Target, a porin family protein from Niabella (possibly one domain of it): MYIKKLTLAIAAVMSTVMMNAQSGLGIQAGVNFANVAGKDVSGAKLKTGFQVGVNYDLKMSEEFSLQPGLNYLQNGLKATGTFGDNTSSELKLNLPFLQLPILFKYHPEVSDGNKVILAAGPYASYGIGKIKASSGNMSETEDWGNINDGGFKRFDAGVKLIIGYELRNGLSLNLNGDLGLTRAVEDVKAHYSAFGITLGYRFK

Starting binder, a 116-residue nanobody: EVQLVESGGGQVETGGSLRLSCQASGSTSSINFWAWFRQRPGKEREFVATIWKILSFKTYGSSVKGRFTISRDNAKSTVYLQMNSLKPEDTAVYYCYAGYDDGGSWGQGTQVTVSS

Predicted complex (target, then binder):
């Protein structure tokens, strides 16, 4: 039920973006390195995942734009340990999110139509599907946390920063940093965090 | 740096139940997971169960799945192993283990004897 509704929603958004294909539209895809930091999550390590998204530059001037976007990204964390027989074990958590950033973008030209990208702004994110926990060949899914059970919260809000370089043909390489400002787990001082590397393309 | 003390072992009849406890002290914040192992007479030490700190994710050895349950009490820094439907082949010394990134700590073990 939810997968079918999500698929229809994504298709509707992508169709709308395609119908309005005009200068300002961008896409990106890349890797995401996610963690959750806090007292009760000590020992958590970066989990690698992927991210993909679309955005649109609303030009304010030659060097400044407002950039709303819609991203799919994999938050999560990893924990490791050593068994008594010296074998290593790890636990991976995959927390899939839809993210809506609204960034203030500074993009001065530096050479031959190439631009440096500096962007910052708030984001809001909503966890989709289920949390996947895996260790070795075993995996389980978990529901997102509600009020009292110590699970991961579905809502995240924070700030996003991007630095990047955009070529005159629209191709870019970007680094992002995402810092959650809301709690990732109820009643625990823990926050979602991530950084990533993306390749982007801006349609002309 | 972490010390583990097991308790709750003893003798029980076939089909009975026991609950083992493992209390941790010292630098417990470094523990990523807890585990139980056992060594049956004449056998090598074998894996029984694991509970991860994160989300209390649990795994079990095939011979005990469905009969044993691992759990954790954060307030008491204690890990439990509830052993139900015990069989004579469950007779062993049960060891608590705490795993870190680069090693682990063992308890001294507690004897469980299941009589027929």
């Amino acid at each position: 039920m939810y997968i079918k509704k999500l698929t229809l929603a994504i298709a509707a958004v992508m169709s709308t973006v395609m119908m309005n294909a005009q200068s300002g539209l961008g896409i990106q895809a890349g890797v995401n390195f996610a963690n959750v930091a806090g007292k009760d999550v000590s020992g958590a390590k970066l989990k690698t995942g992927f991210q993909v998204g679309v955005n649109y530059d609303l030009k304010m001037s030659e060097e400044f734009s407002l950039q709303p976007g819609l991203n799919y990204l994999q938050n999560g964390l990893k924990a490791t340990g050593t068994f008594g027989d010296n074998t290593s074990s790890e636990l991976k958590l995959n927390l899939p999110f839809l993210q809506l950033p609204i960034l203030f973008k500074y993009h001065p030209e530096v050479s031959d139509g190439n631009k440096v990208i500096l962007a910052a702004g708030p984001y809001a994110s909503y966890g989709i599907g289920k949390i996947k926990a895996s260790s070795g060949n075993m995996s389980e899914t978990e529901d997102w946390g509600n009020i009292n059970d110590g699970g991961f919260k579905r809502f995240d809000a924070g700030v996003k920063l991007i630095i990047g370089y955009e070529l005159r043909n629209g191709l870019s390489l970007n680094l992002n940093g995402d810092l959650g400002l809301t709690r990732a787990v109820e009643d625990v001082k823990a926050h979602y965090s991530a950084f990533g590397i993306t390749l982007g393309y801006r349609f002309k | 740096e972490v010390q583990l003390v097991e308790s709750g072992g003893g003798q029980v009849e076939t089909g009975g139940s026991l609950r083992l406890s493992c209390q941790a002290s010292g630098s417990t914040s470094s523990i990523n997971f807890w585990a139980w192992f056992r060594q049956r007479p004449g056998k090598e030490r074998e894996f029984v169960a694991t509970i991860w700190k994160i989300l209390s994710f649990k795994t079990y050895g095939s011979s005990v799945k469905g009969r044993f349950t691992i759990s954790r009490d954060n307030a008491k820094s204690t890990v439990y192993l509830q052993m139900n439907s015990l069989k004579p082949e469950d007779t062993a010394v049960y060891y608590c283990y705490a795993g870190y990134d680069d090693g682990g700590s063992w308890g001294q073990g507690t004897q469980v004897t299941v009589s027929s």

The site combines a greasy strand surface, including the target's Leu77, Leu91 and Leu93, with nearby loops and an exposed stretch from Thr80 to Gly84. The binder's CDR2 loop lies against the leucines, while CDR1, CDR3 and some framework residues meet the exposed stretch. Numbering is sequential along each chain, not an antibody scheme. Every structure and outcome here is computed, not measured.

## Mutant 1

Q: What does tryptophan in place of the binder's Phe57 do?

A: The predicted effect is neutral, so the starting design remains the running best. The larger CDR2 ring keeps the target's Leu91 and Ala133, and trades Ser135 and Glu140 for Leu93, Glu142, Ile147 and Phe152. Elsewhere, the binder's Tyr97 gains a hydrogen bond to the target's Phe83 backbone while framework Phe47 loses that residue. Gains and losses may cancel.

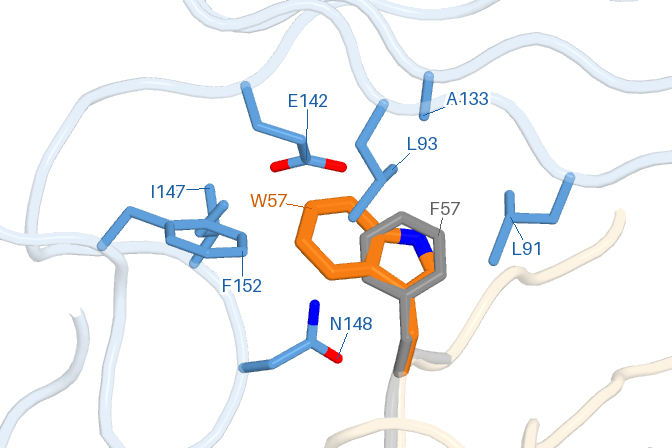
Tryptophan in place of Phe57 near the target's Leu91, Leu93 and Phe152, with the old binder laid onto the new pose (old side chain gray, new orange, target blue). Each close-up shows one of several predicted models, with close polar atoms joined by dashes; the description keeps to bonds found in a majority of the models.

## Mutant 2

Q: How about phenylalanine in place of Tyr97 and arginine in place of Gly99, both in CDR3?

A: This mutant is expected to be a weaker binder and is dropped. It has no reliable pose. Phenylalanine lacks the hydroxyl available for Tyr97's hydrogen bond to the target's Thr82 backbone, and arginine adds bulk where glycine only grazed Thr82. Either could be responsible.

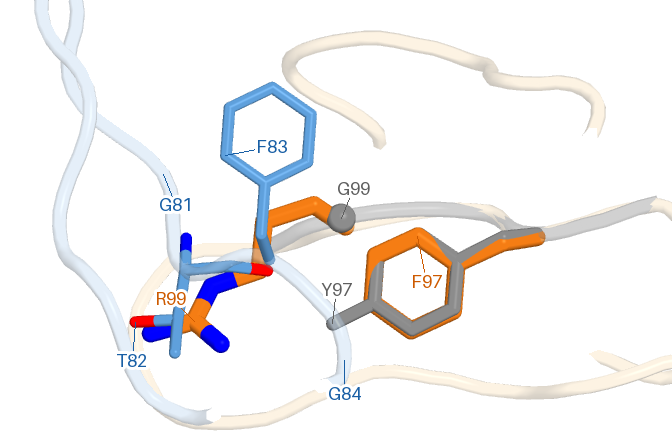
Phenylalanine in place of Tyr97 and arginine in place of Gly99, laid onto the earlier pose beside the target's Gly81 to Gly84.

## Mutant 3

Q: Does glutamate in place of Asp101 in CDR3 matter?

A: The score is about level, and the edit is not kept. The longer acid reaches the target's Lys45 for a salt bridge and retains the backbone hydrogen bond to Thr82. However, it gives up the hydrogen bond to the target's Thr80, against which the binder's Asn32 also stops packing.

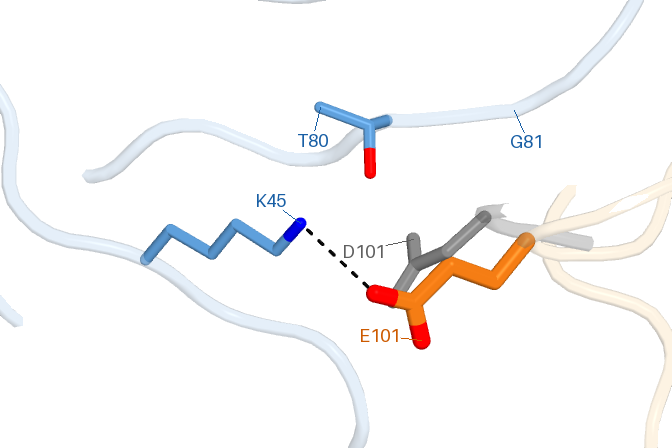
Glutamate in place of Asp101, with the target's Lys45, Thr80 and Gly81.

## Mutant 4

Q: What about arginine in place of the binder's Phe57?

A: Predicted affinity hardly moves, and the running best stands. Arginine exchanges the ring's packing for a salt bridge with the target's Glu140. The pose shifts: the binder's Ser29 engages the target's Asp40 and Ser42 more closely, while framework Phe37 and Phe47 leave the target's Phe83.

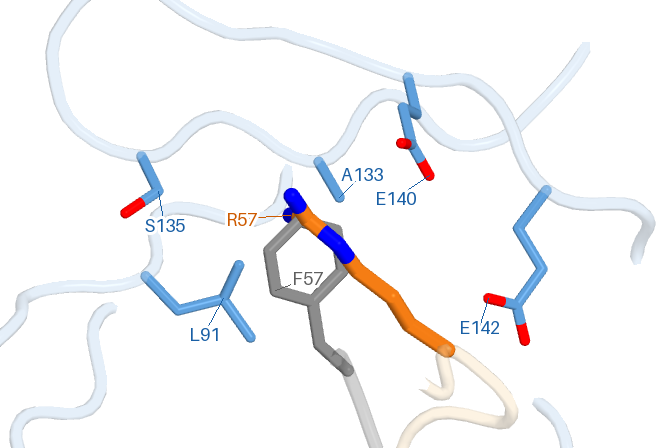
Arginine in place of Phe57, with the target's Leu91, Ala133 and Glu140.

## Mutant 5

Q: What follows from isoleucine in place of Leu55 in CDR2 and asparagine in place of Gly103 in CDR3?

A: The pair is expected to enhance affinity and becomes the running best. Ile55 keeps the target's Leu93 and Phe152 and adds Glu142. The binder's Ile54 now meets Phe152 too, and its Ser56 and Arg72 reach the target's Asp149. Asn103, like glycine, only brushes the target's Thr82. A reseated CDR2 is a plausible explanation, though this mutant cannot separate the edits.

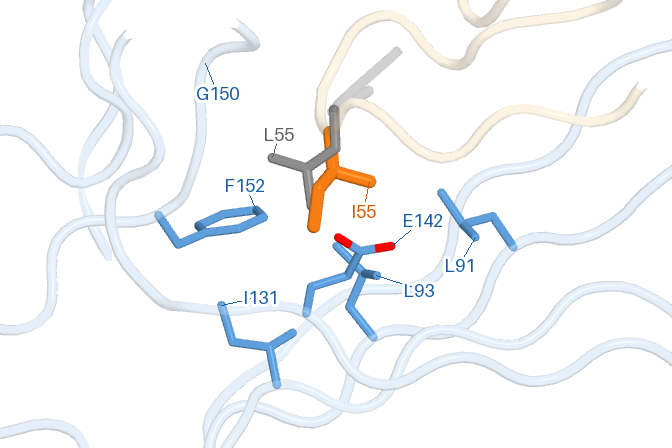
Isoleucine in place of Leu55, with the target's Leu93, Glu142 and Phe152.

## Mutant 6

Q: How does the binder fare with tyrosine in place of Asn32 in CDR1 and valine in place of Tyr97?

A: The predicted effect is negative, and neither edit is kept. Asn32 had hydrogen-bonded to the target's Thr80 backbone, while Tyr97 had bonded to the backbone of Thr82 and Phe83 and covered Thr82 to Gly84. Valine can supply neither that reach nor those bonds, but with two edits and an uncertain pose the cause stays open.

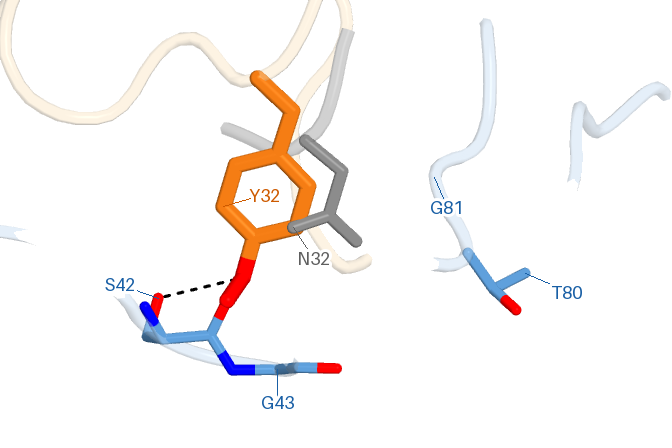
Tyrosine in place of Asn32, with the target's Gly43, Thr80 and Gly81.

## Mutant 7

Q: And isoleucine in place of Thr59 in CDR2, with threonine in place of Asn103?

A: The mutant is inferior by the score and is set aside. Thr59 had rested on the target's Met138, and Asn103 scarcely met the target. Isoleucine might seem a good partner for methionine, but no dependable pose emerges to explain the loss.

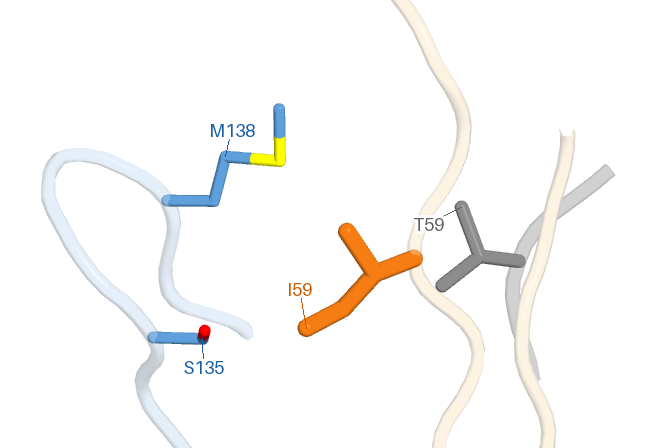
Isoleucine in place of Thr59, with the target's Ser135 and Met138.

## Mutant 8

Q: What happens with methionine in place of the binder's Ile54 and leucine in place of its Asp101?

A: These edits are expected to hurt and are discarded. Methionine keeps the target's Phe152 but swaps Leu77 for Val36 and Val41. Leucine lies against the target's Gly43, without aspartate's hydrogen bonds to Thr80 and Thr82, and the binder's Tyr100 loses its backbone bond to Thr82. That weakened polar network may be the cost, though neither edit is isolated.

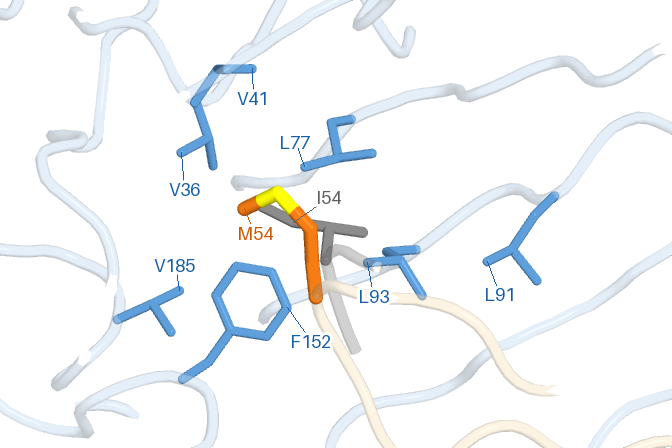
Methionine in place of Ile54, with the target's Val36, Val41, Leu77 and Phe152.

## Mutant 9

Q: What does isoleucine in place of the binder's Gly99 do?

A: It is expected to reduce affinity sharply and is rejected. The model cannot place this mutant with confidence. Glycine hardly touched the target's Thr82, so its value may lie in leaving room or letting CDR3 bend. That would also fit the earlier mutant carrying arginine here.

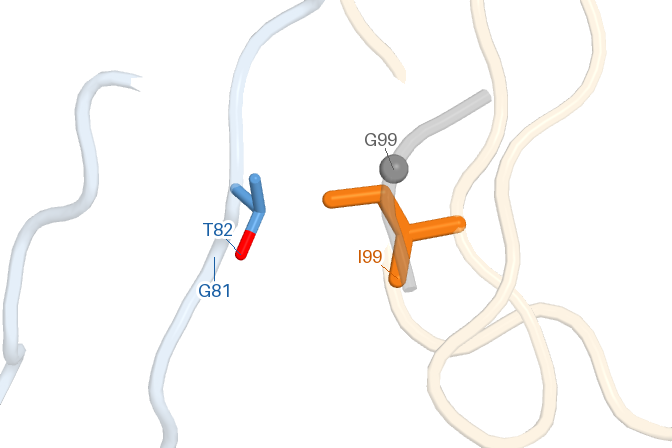
Isoleucine in place of Gly99, with the target's Gly81 and Thr82.

## Mutant 10

Q: How about isoleucine in place of Phe33 in CDR1 and threonine in place of Tyr100 in CDR3?

A: The score is essentially unchanged, as is the running best. Ile33 keeps the target's Gly81 but loses Thr82 and Phe83, while the binder's Trp52 gains Gly81. Thr100 preserves the backbone pairing with the target's Thr82, suggesting that this contact does not need the tyrosine ring.

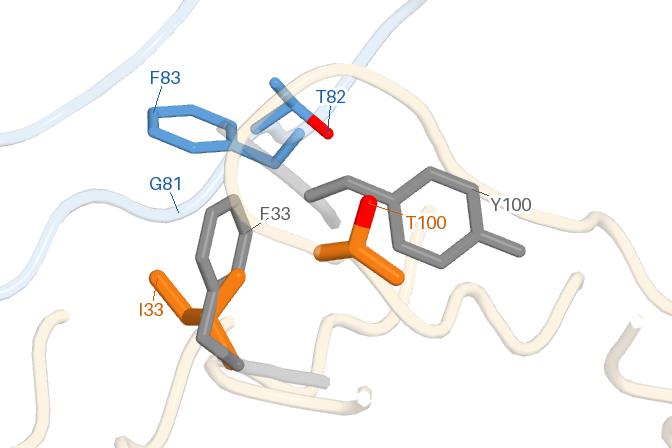
Isoleucine in place of Phe33 and threonine in place of Tyr100, with the target's Gly81, Thr82 and Phe83.

## Mutant 11

Q: What about tyrosine in place of the binder's Thr59?

A: A weaker binder is expected, so threonine stays. No trustworthy pose is found. Both replacements tried here are larger and less polar than threonine, so space beside the target's Met138 may be limited, although the isoleucine came with another edit.

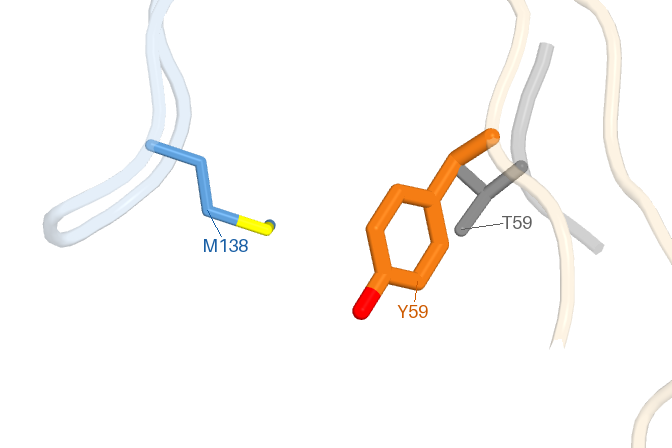
Tyrosine in place of Thr59, with the target's Met138.

## Mutant 12

Q: What comes of valine in place of the binder's Phe33, together with glutamate in place of its Asp101?

A: The mutant is superior by the score and takes over as the running best. Val33 holds the target's Gly81 and Phe83 but releases Thr82. Glu101 trades its predecessor's hydrogen bonds for a salt bridge to the target's Lys45 and packing against Thr80. The binder's Phe37 gains the target's Gly84 and Asp85, and its Trp52 gains Gly81. Glutamate alone was neutral in the starting design, so it may need a smaller residue 33 or the edits adopted since.

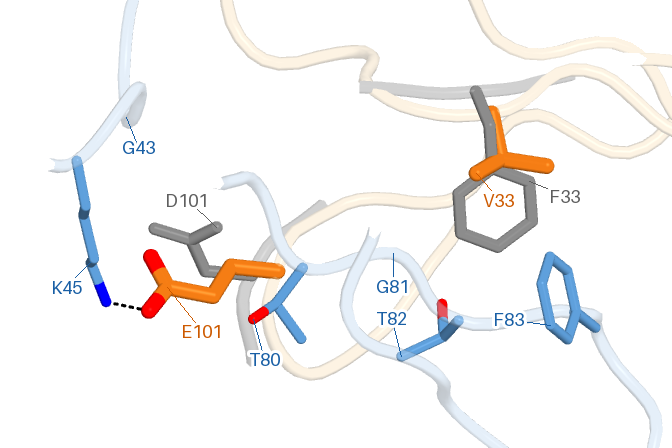
Glutamate in place of Asp101 and valine in place of Phe33, with the target's Lys45, Thr80, Gly81 and Phe83.

## Mutant 13

Q: What does phenylalanine in place of the binder's Ile54 do?

A: It is expected to help and joins the running best. Isoleucine by now touched only the target's Phe152, whereas the ring also spans Val41, Leu77 and Ala79. It probably fills this hydrophobic patch more completely. The binder's Ser29 also settles against the target's Asp40 to Ser42.

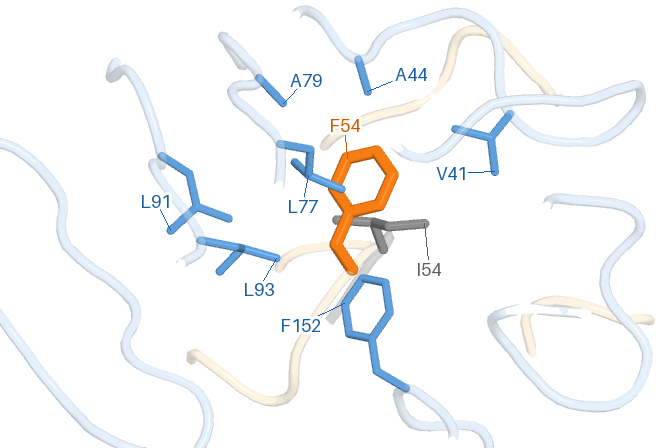
Phenylalanine in place of Ile54, with the target's Val41, Leu77, Ala79 and Phe152.

## Mutant 14

Q: What happens with leucine in place of the binder's Ile55, restoring the original residue?

A: The predicted effect is negative, so isoleucine stays. Leucine keeps the target's Leu93 and Glu142 and even adds Leu91, while framework Ala75 loses the target's Asp187. These contacts do not readily explain the result. Isoleucine's branching near the backbone may shape CDR2 more favorably.

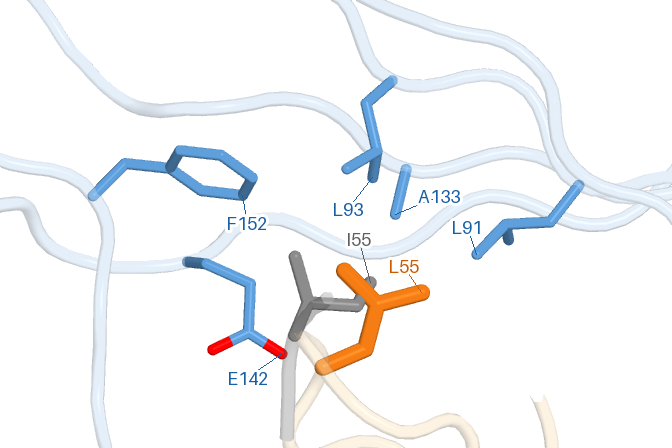
Leucine in place of Ile55, with the target's Leu91, Leu93 and Glu142.

## Mutant 15

Q: And serine in place of the binder's Asn32?

A: This is expected to be a much weaker binder and is not kept. Asparagine hydrogen-bonded to the target's backbone at both Gly43 and Thr80, and packed against Gly43. Serine retains only the Thr80 bond, and seems too short to bridge the two segments.

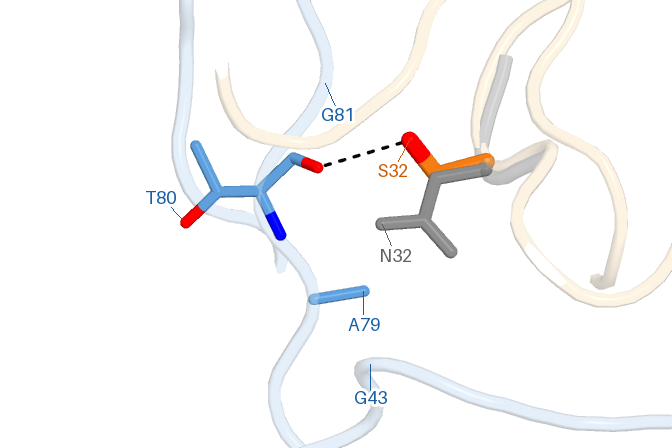
Serine in place of Asn32, with the target's Gly43 and Thr80.

## Mutant 16

Q: How does tryptophan in place of the binder's Phe57 fare in the current running best?

A: A stronger binder is expected, and the edit is carried forward. Phenylalanine touched just the target's Leu91 and Glu140. Tryptophan keeps these and spreads over Ala133 to Ser135, Met138 and Ser139. The same edit was neutral in mutant 1, where it lay toward the target's Phe152, so the intervening edits probably changed where the ring can sit.

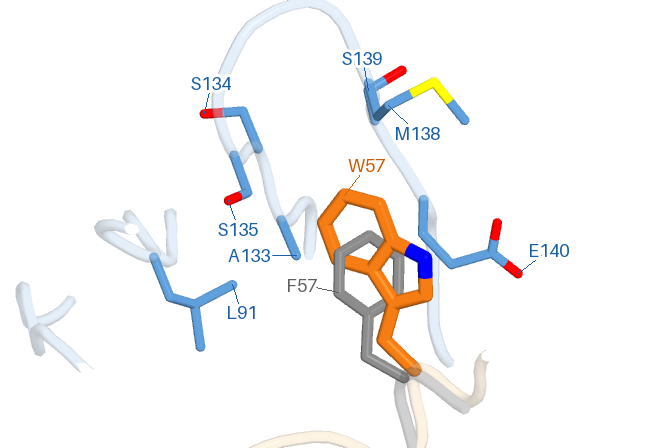
Tryptophan in place of Phe57, with the target's Leu91, Ala133 to Ser135 and Met138 to Glu140.

## Mutant 17

Q: What about isoleucine in place of both Val33 and Phe54 in the binder?

A: The pair is expected to hurt badly and is dropped. Ile33 makes valine's contacts, but Ile54 keeps only the target's Leu77, losing Val41, Ala44, Ala79, Leu91 and Phe152. The binder's Asn32 also lets go of the target's Gly43. Losing the ring is the likelier cause, given mutant 13, though residue 33 may contribute.

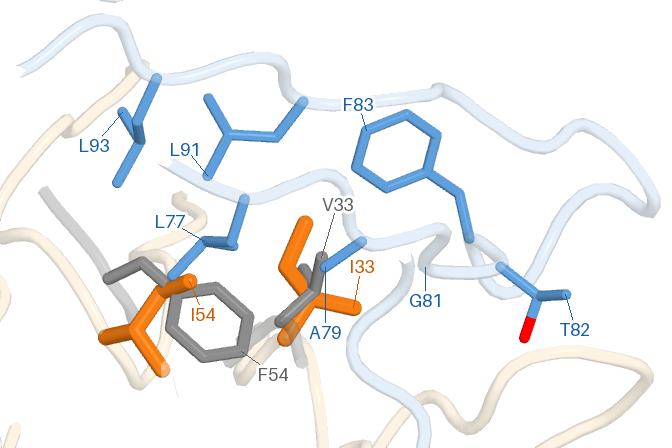
Isoleucine in place of Phe54 and Val33, with the target's Leu77, Ala79, Gly81 and Phe83.

## Mutant 18

Q: What follows from tryptophan in place of Ala35 in CDR1 and asparagine in place of Tyr100?

A: Predicted affinity falls steeply, and the running best is retained. The pose becomes uncertain. Ala35 only grazed the target's Phe83, and tryptophan may not fit there. Tyr100 bonded to the target's Thr82 through its backbone, which asparagine could in principle preserve, but neither edit can be blamed alone.

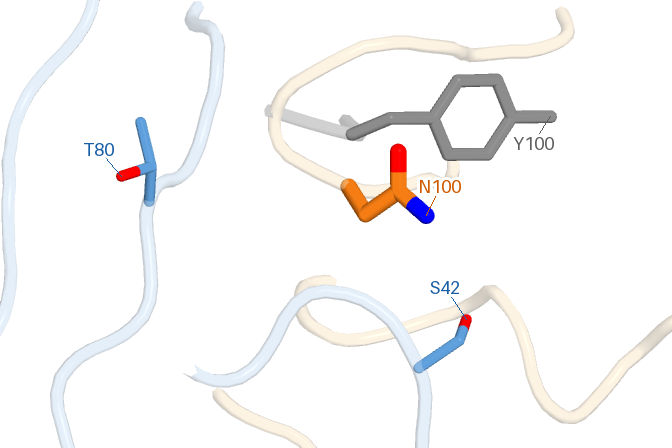
Asparagine in place of Tyr100, with the target's Ser42 and Thr80.

## The resulting design

The overall best is mutant 16: EVQLVESGGGQVETGGSLRLSCQASGSTSSINVWAWFRQRPGKEREFVATIWKFISWKTYGSSVKGRFTISRDNAKSTVYLQMNSLKPEDTAVYYCYAGYEDNGSWGQGTQVTVSS

It carries Val33, Phe54, Ile55, Trp57, Glu101 and Asn103. It is far superior to the start by the score, and its interface is predicted with confidence.

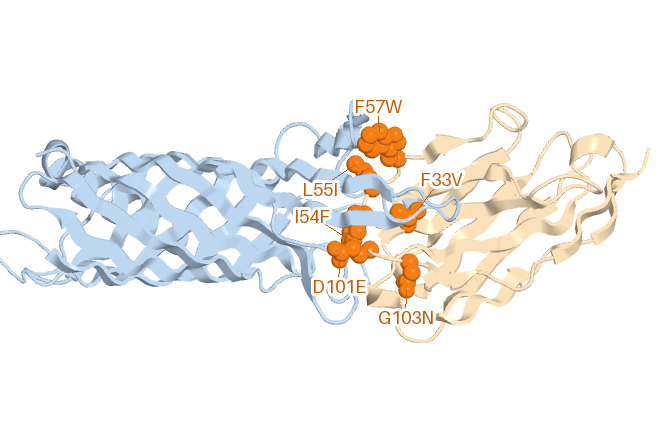
The whole final complex, with the target pale blue, the binder pale orange and side chains that differ from the start as orange spheres.

## What this target wants

The predictions favor a hydrophobic CDR2: phenylalanine at 54 across the target's Val41, Leu77 and Phe152, isoleucine at 55 on Leu93, and, in that setting, tryptophan at 57 over Ala133 to Glu140. The binder's Trp52, Phe37 and Tyr97 pack around the target's Phe83.

They also favor well-placed polar groups. Asparagine at 32 bridges the target's Gly43 and Thr80, while Tyr97 and the backbone of residue 100 hold Thr82. Glutamate at 101, paired with valine at 33, reaches the target's Lys45.

The predictions argue against bulk at the binder's Gly99 or Thr59, a shorter residue 32, and undoing the edits at 54 or 55. Replacing Tyr97, enlarging Ala35 and making residue 101 hydrophobic also look risky, though each was tried only alongside another edit.